# Nanobody replacements against ribosomal protein L19

The target is 50S ribosomal protein L19 from Lactococcus: MTQITIKNLITIDQQTETIHQTFSGDYYQKNQSHFLVYQNELAEKVVMKYDHEMLTITRFSTPSTLIKLHPKVSTQAVITTPVGQQVFDVKTKKHEMIPEGFKTDYEFFQGDTKIAQYALSVRFEEE

The starting nanobody, numbered sequentially rather than by an antibody scheme, is: QVQLQESGGGLVQAGGSLRLSCAASGTVYRFNYMGWYRQAPGKERELVAGILNDGRTKYADSVKGRFTISRDNAKNTVYLQMNSLKPEDTAVYYCAVEDIPRYPVQPPKEYWGQGTQVTVSS

Co-folded model of the target and the binder:
Amino acid sequence: MTQITIKNLITIDQQTETIHQTFSGDYYQKNQSHFLVYQNELAEKVVMKYDHEMLTITRFSTPSTLIKLHPKVSTQAVITTPVGQQVFDVKTKKHEMIPEGFKTDYEFFQGDTKIAQYALSVRFEEE
Amino acid sequence: QVQLQESGGGLVQAGGSLRLSCAASGTVYRFNYMGWYRQAPGKERELVAGILNDGRTKYADSVKGRFTISRDNAKNTVYLQMNSLKPEDTAVYYCAVEDIPRYPVQPPKEYWGQGTQVTVSS
Repeated sequence: MTQITIKNLITIDQQTETIHQTFSGDYYQKNQSHFLVYQNELAEKVVMKYDHEMLTITRFSTPSTLIKLHPKVSTQAVITTPVGQQVFDVKTKKHEMIPEGFKTDYEFFQGDTKIAQYALSVRFEEE
Repeated sequence: QVQLQESGGGLVQAGGSLRLSCAASGTVYRFNYMGWYRQAPGKERELVAGILNDGRTKYADSVKGRFTISRDNAKNTVYLQMNSLKPEDTAVYYCAVEDIPRYPVQPPKEYWGQGTQVTVSS
């Protein structure tokens, strides 16, 4: 059993919210890819796949949400709302592996407008 | 800590109009989705109207053509103009906002007002 600690600093228009969560889950490695698997506060499965190049996060919501965070490639986040789907452009500023985890900094854009910026840090330890 | 302040409810005769307001704390980009829901006694809460930060809207079939949702992003406020009110519109009306995406790591977080009573008499 693996303890997974998530810290996310979210900045919107100069206001910062800090999220600090701890989950019990699983870690495994397949080749160069690392996987963290846990259930979030809504009991949805989350898979974080990372290597030295990028981070991919899949949240098994209805519908499932997938995002790729790659420092060299702009990607997109598709968000479902009661009104419809909305698409944000995602720019990843930095992604680095650290001992037992990773750090990824990214920003969301709608057109030319930066909506939010994120400093994500994820660490794990065996219990 | 998002705070929602609802106003504009009350008693009105059938055929009348009311305008609901809901001011949310935060910046213009903090809330991706804002909406109005209603719940009549003994019934489930239902979506009345919703609006995205890009202006797209959705209405319940029962209110189309009579209700108009709008938002003032500078004031972080959502409005519901209710015209041609019917006794069937009697309910507690709730403002709801969905936080700007914490995506993809955290799920969306919703915030709800305390509700404002709308009563439409015959």

All structures and binding effects described here are computed predictions, not measurements.

## p.Tyr33Phe/p.Gly50Tyr/p.Arg56Asp/p.Thr57Val

What do these CDR1 and CDR2 replacements do to the starting nanobody?

It is predicted to bind far more weakly, so the start remains the current lead. Binder Phe33 keeps tyrosine's packing on target Pro82 and Val83, and Tyr50 presses on Val83, which glycine only grazes. Binder Asp56 loses arginine's hydrogen bond to the target Gln85 backbone, and Val57 makes no lasting contact. Binder Leu52 also leaves target Thr81 and Val83, perhaps displaced by the bulk at position 50.

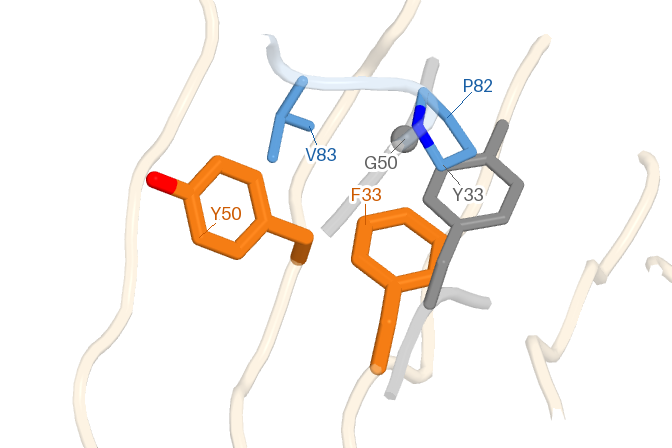
The p.Tyr33Phe/p.Gly50Tyr replacements, with old side chains gray, new ones orange, and target Pro82 and Val83 blue. Only one of the repeated predictions is pictured each time, with dashes for its possible hydrogen bonds; some don't hold up in repeat predictions, and the text doesn't count them.

## p.Lys58Glu/p.Val105Trp

How does a CDR2 charge reversal fare alongside a large ring in CDR3?

Predicted binding is weaker. Binder position 58 still rests on target Val83, while Trp105 extends valine's contact with target Leu120 to Met48 and Ile57. The added packing does not explain the loss; either the ring's size or the new charge could be responsible.

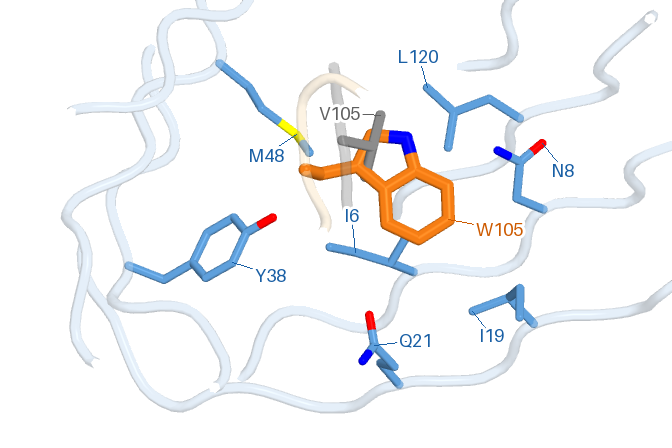
The p.Val105Trp replacement among target Ile6, Tyr38, Met48 and Leu120.

## p.Arg30Gln/p.Val105Ile

What if position 105 takes isoleucine while CDR1 gives up a charge?

The design is predicted to bind about as tightly as the current lead. Binder Ile105 adds target Ile6, Met48 and Ile57 to its Leu120 contact, a natural match of hydrophobic groups. Binder Gln30 loses arginine's salt bridge with target Glu17. These effects may cancel, or both may be small.

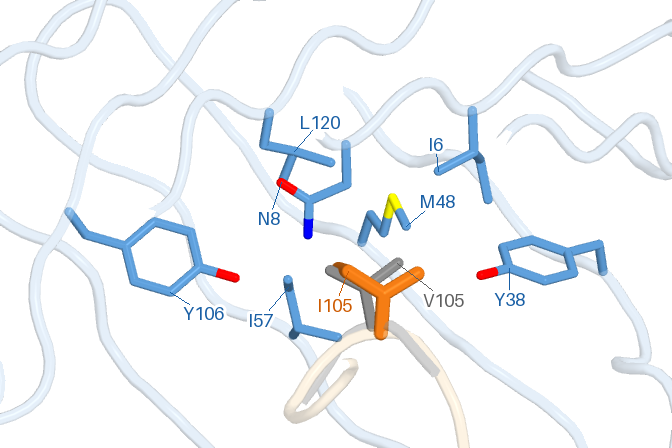
The p.Val105Ile replacement with target Ile6, Met48, Ile57 and Leu120.

## p.Thr27Asn/p.Arg30Ser

Do these small polar residues in CDR1 make a difference?

Modelled binding is essentially unchanged. Binder Asn27 skims target Gln15 as threonine does. Binder Ser30 gives up the salt bridge to target Glu17 and only brushes Ile12, suggesting that this bridge is dispensable.

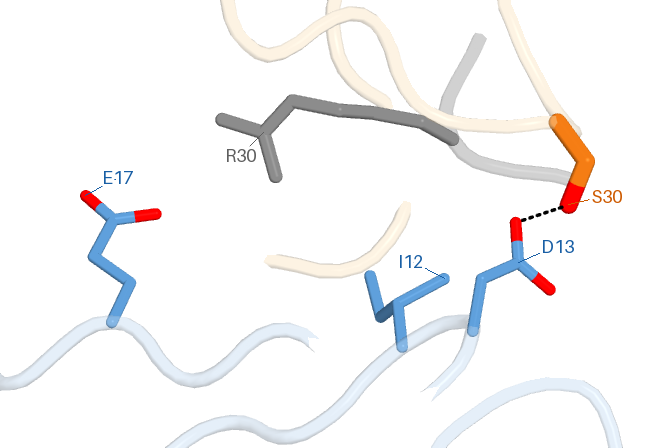
The p.Arg30Ser replacement near target Ile12, Asp13 and Glu17.

## p.Tyr29Lys/p.Leu52Ile/p.Glu98Asp/p.Arg102Lys

What comes of changing all three loops together?

Predicted affinity stays about level. In CDR3, Lys102 preserves arginine's salt bridge to target Glu17 and packing on Ile19, and adds Ile10. Binder Ile52 holds target Thr81 and Val83 but lets go of Gln86. Binder positions 29 and 98 are marginal before and after, so the main interactions survive.

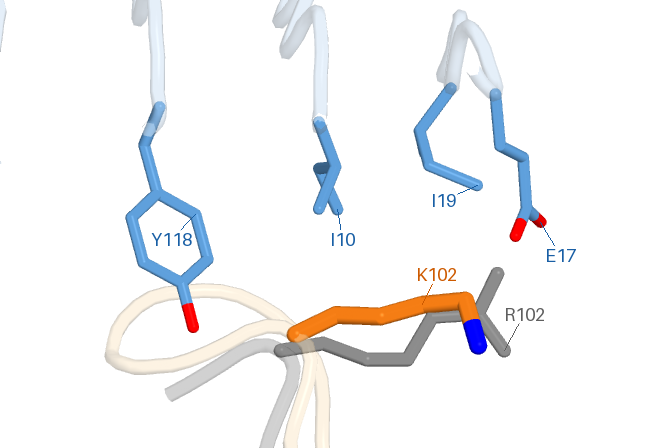
The p.Arg102Lys replacement beside target Ile10, Glu17 and Ile19.

## p.Tyr29Phe/p.Arg102Tyr

With phenylalanine at 29, can tyrosine stand in for the CDR3 arginine?

Apparently so, as computed binding is much the same. Binder Tyr102 trades the salt bridge with target Glu17 for a hydrogen bond and lies against Ile10 and Ile19, so a positive charge seems optional here. Binder Phe29, like tyrosine, only grazes target Ile12.

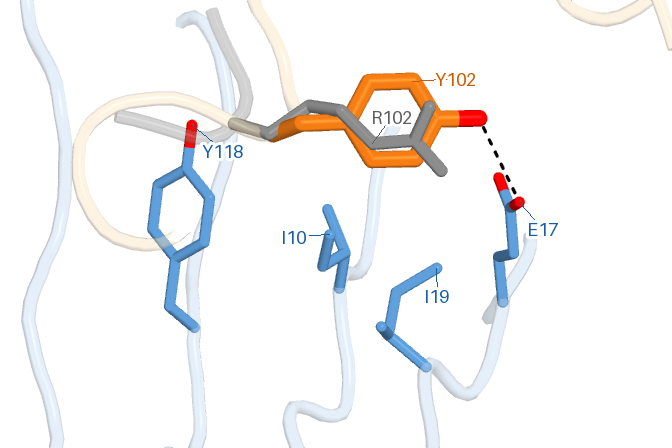
The p.Arg102Tyr replacement beside target Ile10, Glu17 and Ile19.

## p.Arg30Lys/p.Val105Lys

How is lysine received at these CDR1 and CDR3 positions?

This design is predicted to bind more weakly. The salt bridge from binder position 30 moves from target Glu17 to Asp13. Binder Lys105 loses valine's packing on target Leu120, and its CDR3 neighbours shed contacts too. Since position 30 tolerates other replacements, the likelier cause is a charge at 105, where valine meets a hydrophobic surface.

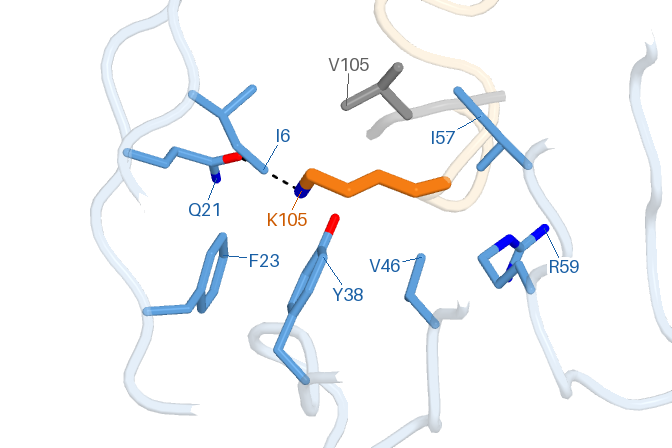
The p.Val105Lys replacement with target Gln21, Ile57 and Arg59.

## p.Thr27Tyr/p.Pro107His

What do polar aromatic rings bring to CDR1 and CDR3?

They bring no clear change in predicted binding. Binder Tyr27 settles against target Gln15, which threonine hardly reaches, and hydrogen-bonds to the Ile12 backbone. Binder His107 keeps proline's contact with target Leu42 and hydrogen-bonds to Glu41. The new bonds may merely replace bonds to water.

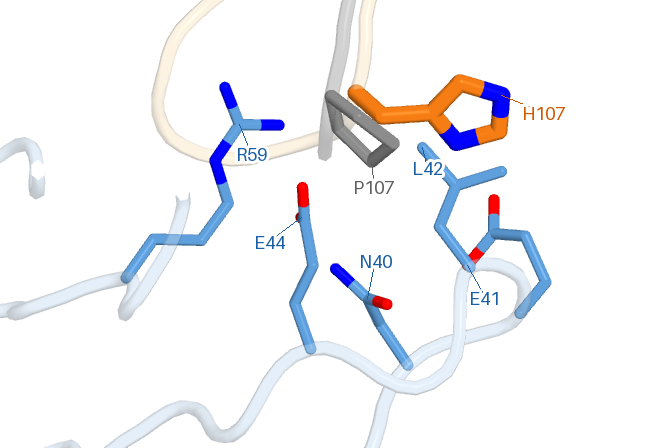
The p.Pro107His replacement near target Asn40, Glu41 and Leu42.

## p.Tyr29Met/p.Arg56Gln

Do flexible, neutral side chains in CDR1 and CDR2 shift the balance?

The design is expected to bind about as well as the current lead, which is still the starting nanobody. Binder Met29 swaps a faint contact with target Ile12 for one with Gln15. Binder Gln56 loses the hydrogen bond to the target Gln85 backbone, which therefore seems to contribute little.

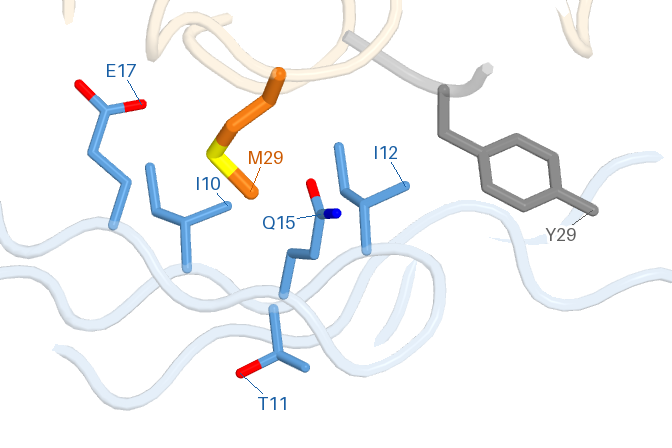
The p.Tyr29Met replacement near target Ile12 and Gln15, with the old binder laid onto the new pose.

## p.Tyr103Leu/p.Val105Ala

What happens when two CDR3 side chains shrink?

The nanobody is predicted to bind more tightly, and this design becomes the current lead. Binder Tyr103 sits against target Arg59, Thr65 and Ile79, whereas Leu103 lies on Asn8, Ile19 and Gln21. Binder position 105 moves from target Leu120 to Val46 and Arg59, and the binder Arg102 backbone gains a hydrogen bond to target Asn8. Together, the smaller residues appear to let the loop reseat on the target's strands.

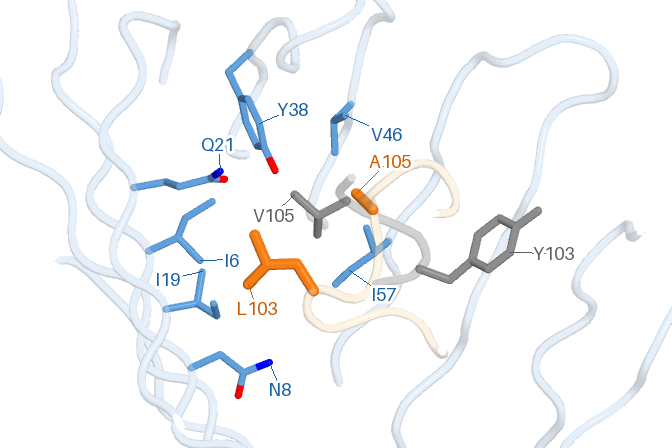
The p.Tyr103Leu/p.Val105Ala replacements with target Asn8, Ile19, Gln21 and Val46, the old binder overlaid on the new pose.

## p.Gly50Tyr/p.Leu52Tyr/p.Thr57Trp/p.Ala105Phe

How does the current lead respond to aromatic residues across CDR2 and CDR3?

Its predicted affinity falls sharply. Binder Tyr50 again presses on target Val83, Tyr52 gives up Thr81 and Val83, and Trp57 finds no stable partner. Binder Tyr33 loses target Pro82, and CDR2 loses hydrogen bonds to target Gln85 and Gln86. Binder Phe105 does engage target Ile57 and Arg59. Crowding around the target's Val83 loop is plausible, though no replacement is isolated.

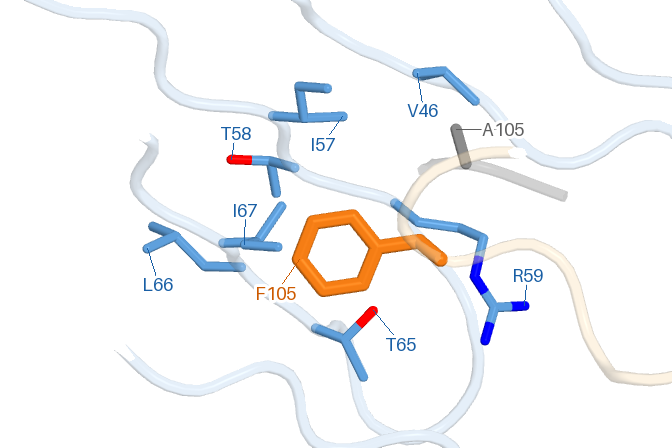
The p.Ala105Phe replacement among target Val46, Ile57, Arg59 and Ile67.

## p.Asn32Gly/p.Leu52Tyr

And if tyrosine at 52 comes with glycine in CDR1 instead?

Predicted binding is then comparable to the current lead's. Binder Gly32 loses asparagine's hydrogen bond to target Gln86. Binder Tyr52 exchanges leucine's contacts for packing on target Gln85 and a hydrogen bond to the Val83 backbone, while binder Glu98 gains a bond to target Thr81. A ring at 52 thus seems tolerable in this setting.

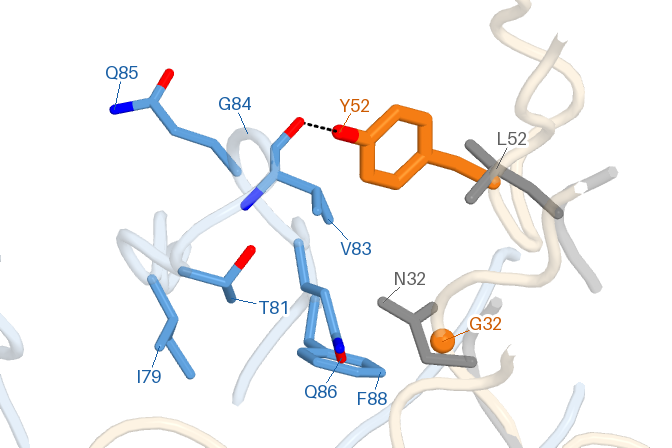
The p.Asn32Gly/p.Leu52Tyr replacements with target Thr81, Val83, Gln85 and Gln86.

## p.Val28Ile/p.Asn32Ile/p.Glu98Leu/p.Gln106Glu

What is the effect of three aliphatic residues and a glutamate in CDR1 and CDR3?

Tighter binding is predicted, and all four replacements join the current lead. Binder Ile28 reaches target Ile12, Gln15, Thr16 and Glu17, where valine has no lasting contact. Binder Ile32 trades the hydrogen bond to target Gln86 for packing on Ile79 and Phe88. Binder Leu98 firms up a glancing contact with target Thr81, while Glu106 stays peripheral. Covering more nonpolar surface probably helps, but the credit cannot be divided.

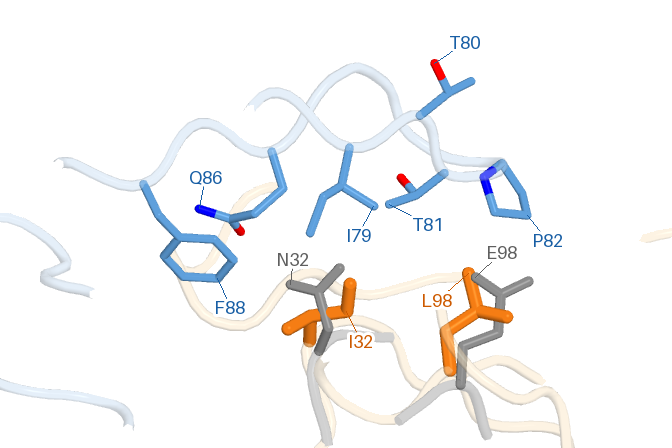
The p.Asn32Ile/p.Glu98Leu replacements with target Ile79, Thr81, Gln86 and Phe88.

## p.Ile32Asn/p.Tyr33Phe

What if CDR1 regains its asparagine and the next residue drops its hydroxyl?

The result is predicted to bind more weakly. Binder Asn32 touches target Gln86 and Phe88 but loses Ile79, although binder Asn53 recovers a hydrogen bond to Gln86. Binder Phe33 keeps tyrosine's contacts with target Thr81, Pro82 and Val83, which points to lost hydrophobic packing at 32 as the likelier cause.

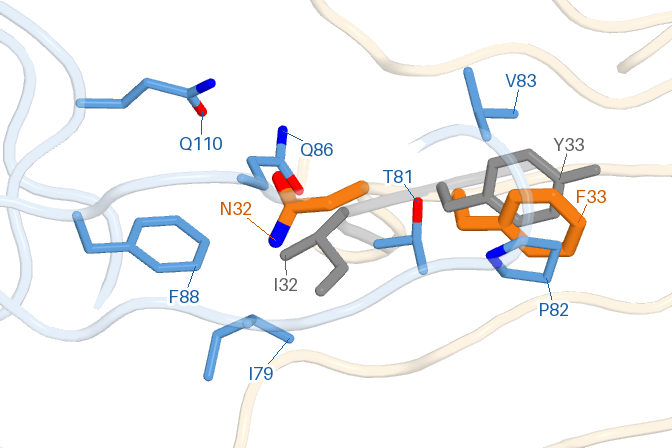
The p.Ile32Asn/p.Tyr33Phe replacements with target Ile79, Pro82, Val83 and Phe88.

## p.Gly50Leu/p.Ile51Leu

How do adjacent leucines suit CDR2?

The design is predicted to bind much more weakly. Binder Leu50 leans on target Val83, while binder Tyr33 loses that contact and Leu51 loses isoleucine's faint one. Farther away, binder Arg30 parts from target Asp13 and Ile115. Every design that replaces Gly50 fares badly, suggesting little room for a side chain, although other replacements always accompany it.

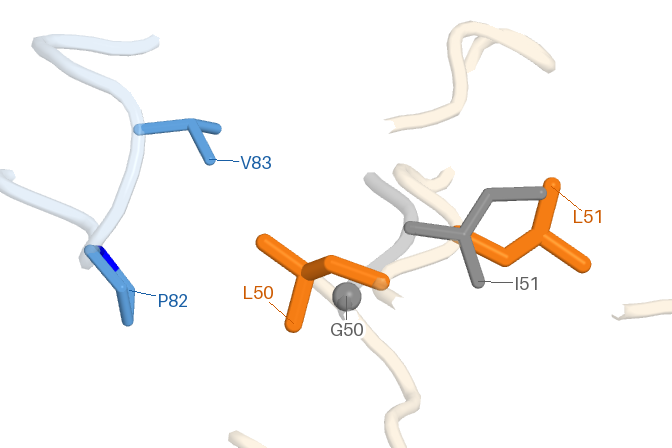
The p.Gly50Leu/p.Ile51Leu replacements beside target Pro82 and Val83.

## p.Tyr29Leu/p.Tyr33Phe

What follows when both CDR1 tyrosines become nonpolar residues?

This design is predicted to bind more tightly and takes over as the current lead. Binder Leu29 still only grazes target Ile12, and Phe33 keeps Pro82 and Val83 but not Thr81. In CDR3, Leu103 gains packing on target Gln21 and Glu106 gains a hydrogen bond to it. The local contacts do not explain the improvement, and Phe33 also appears in designs that fare worse.

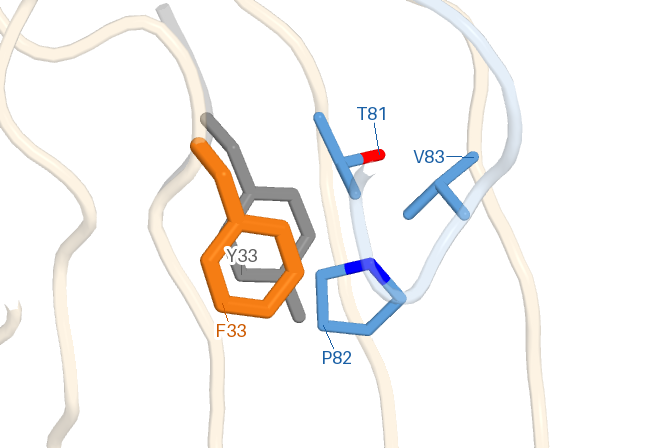
The p.Tyr33Phe replacement beside target Thr81, Pro82 and Val83.

## p.Leu29Ile/p.Phe33Leu/p.Leu52Ala/p.Leu103Ile

Do the size and branching of hydrophobic residues across the loops matter?

Here they appear to, since modelled binding weakens. Binder Ile29, Leu33 and Ile103 keep their predecessors' partners, but Ala52 leaves target Thr81 and Val83 for Gln86. Binder Arg102 and Pro104 also lose target Ile19 and Leu120, respectively. Thinner cover on Val83 and a looser CDR3 could both contribute.

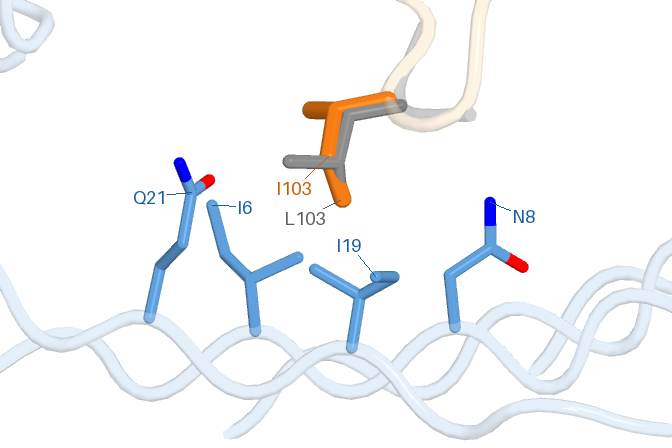
The p.Leu103Ile replacement with target Ile6, Asn8, Ile19 and Gln21.

## p.Glu106Val/p.Pro107Lys

What does making CDR3 more positive do?

Predicted affinity hardly moves, and the current lead stands. Binder Val106 removes a negative charge near target Glu41 but forfeits glutamate's hydrogen bond to Gln21 and packing on Asn40. Binder Lys107 keeps proline's contact with target Leu42 and loses Arg59. Reduced repulsion may offset the lost contacts.

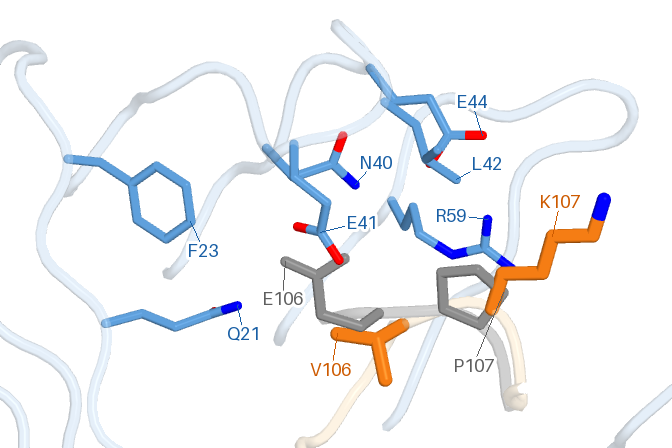
The p.Glu106Val/p.Pro107Lys replacements with target Gln21, Asn40, Glu41, Leu42 and Arg59.

## What does this target want from a binder?

The best design overall carries p.Val28Ile/p.Tyr29Leu/p.Asn32Ile/p.Tyr33Phe/p.Glu98Leu/p.Tyr103Leu/p.Val105Ala/p.Gln106Glu and is predicted to bind far more tightly than the start, with a confidently modelled interface.

Its sequence is: QVQLQESGGGLVQAGGSLRLSCAASGTILRFIFMGWYRQAPGKERELVAGILNDGRTKYADSVKGRFTISRDNAKNTVYLQMNSLKPEDTAVYYCAVLDIPRLPAEPPKEYWGQGTQVTVSS

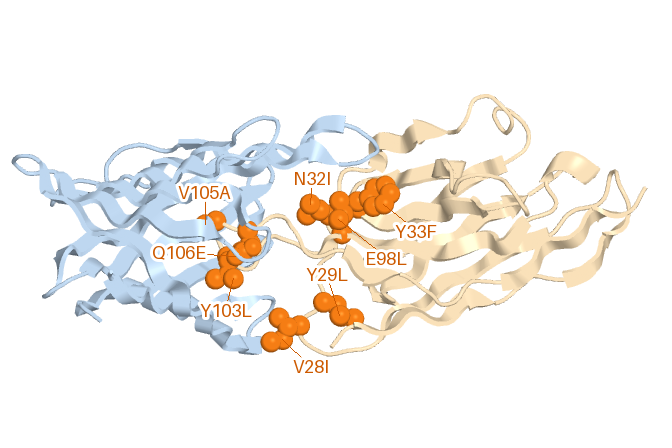
The whole final complex, with the target pale blue, the binder pale orange and side chains that differ from the start as orange spheres.

The predictions favor well-fitted hydrophobic side chains. In CDR1, that means Ile28 against target Ile12 and the neighbouring strand, and Ile32 on target Ile79 and Phe88. Binder Phe33, Leu52 and Leu98 cover the target stretch from Thr81 to Val83, with glycine kept at binder position 50.

In CDR3, they favor Leu103 on target Ile19 and Gln21, paired with a small Ala105 on Val46. Binder Pro101 and Arg102 make backbone hydrogen bonds to target Tyr118 and Asn8, and binder Pro104 rests on target Ile57 and Leu120. Binder position 102 accepts arginine, lysine or tyrosine, each able to lie on target Ile19 while offering Glu17 a polar partner.

The predictions argue most strongly against bulk at binder position 50, and also against lysine or a large ring at 105, a return to asparagine at 32, and trimming 33 and 52 together. Each caution is inferred from combined replacements. Gaining or losing a peripheral hydrogen bond or salt bridge generally changes predicted binding little.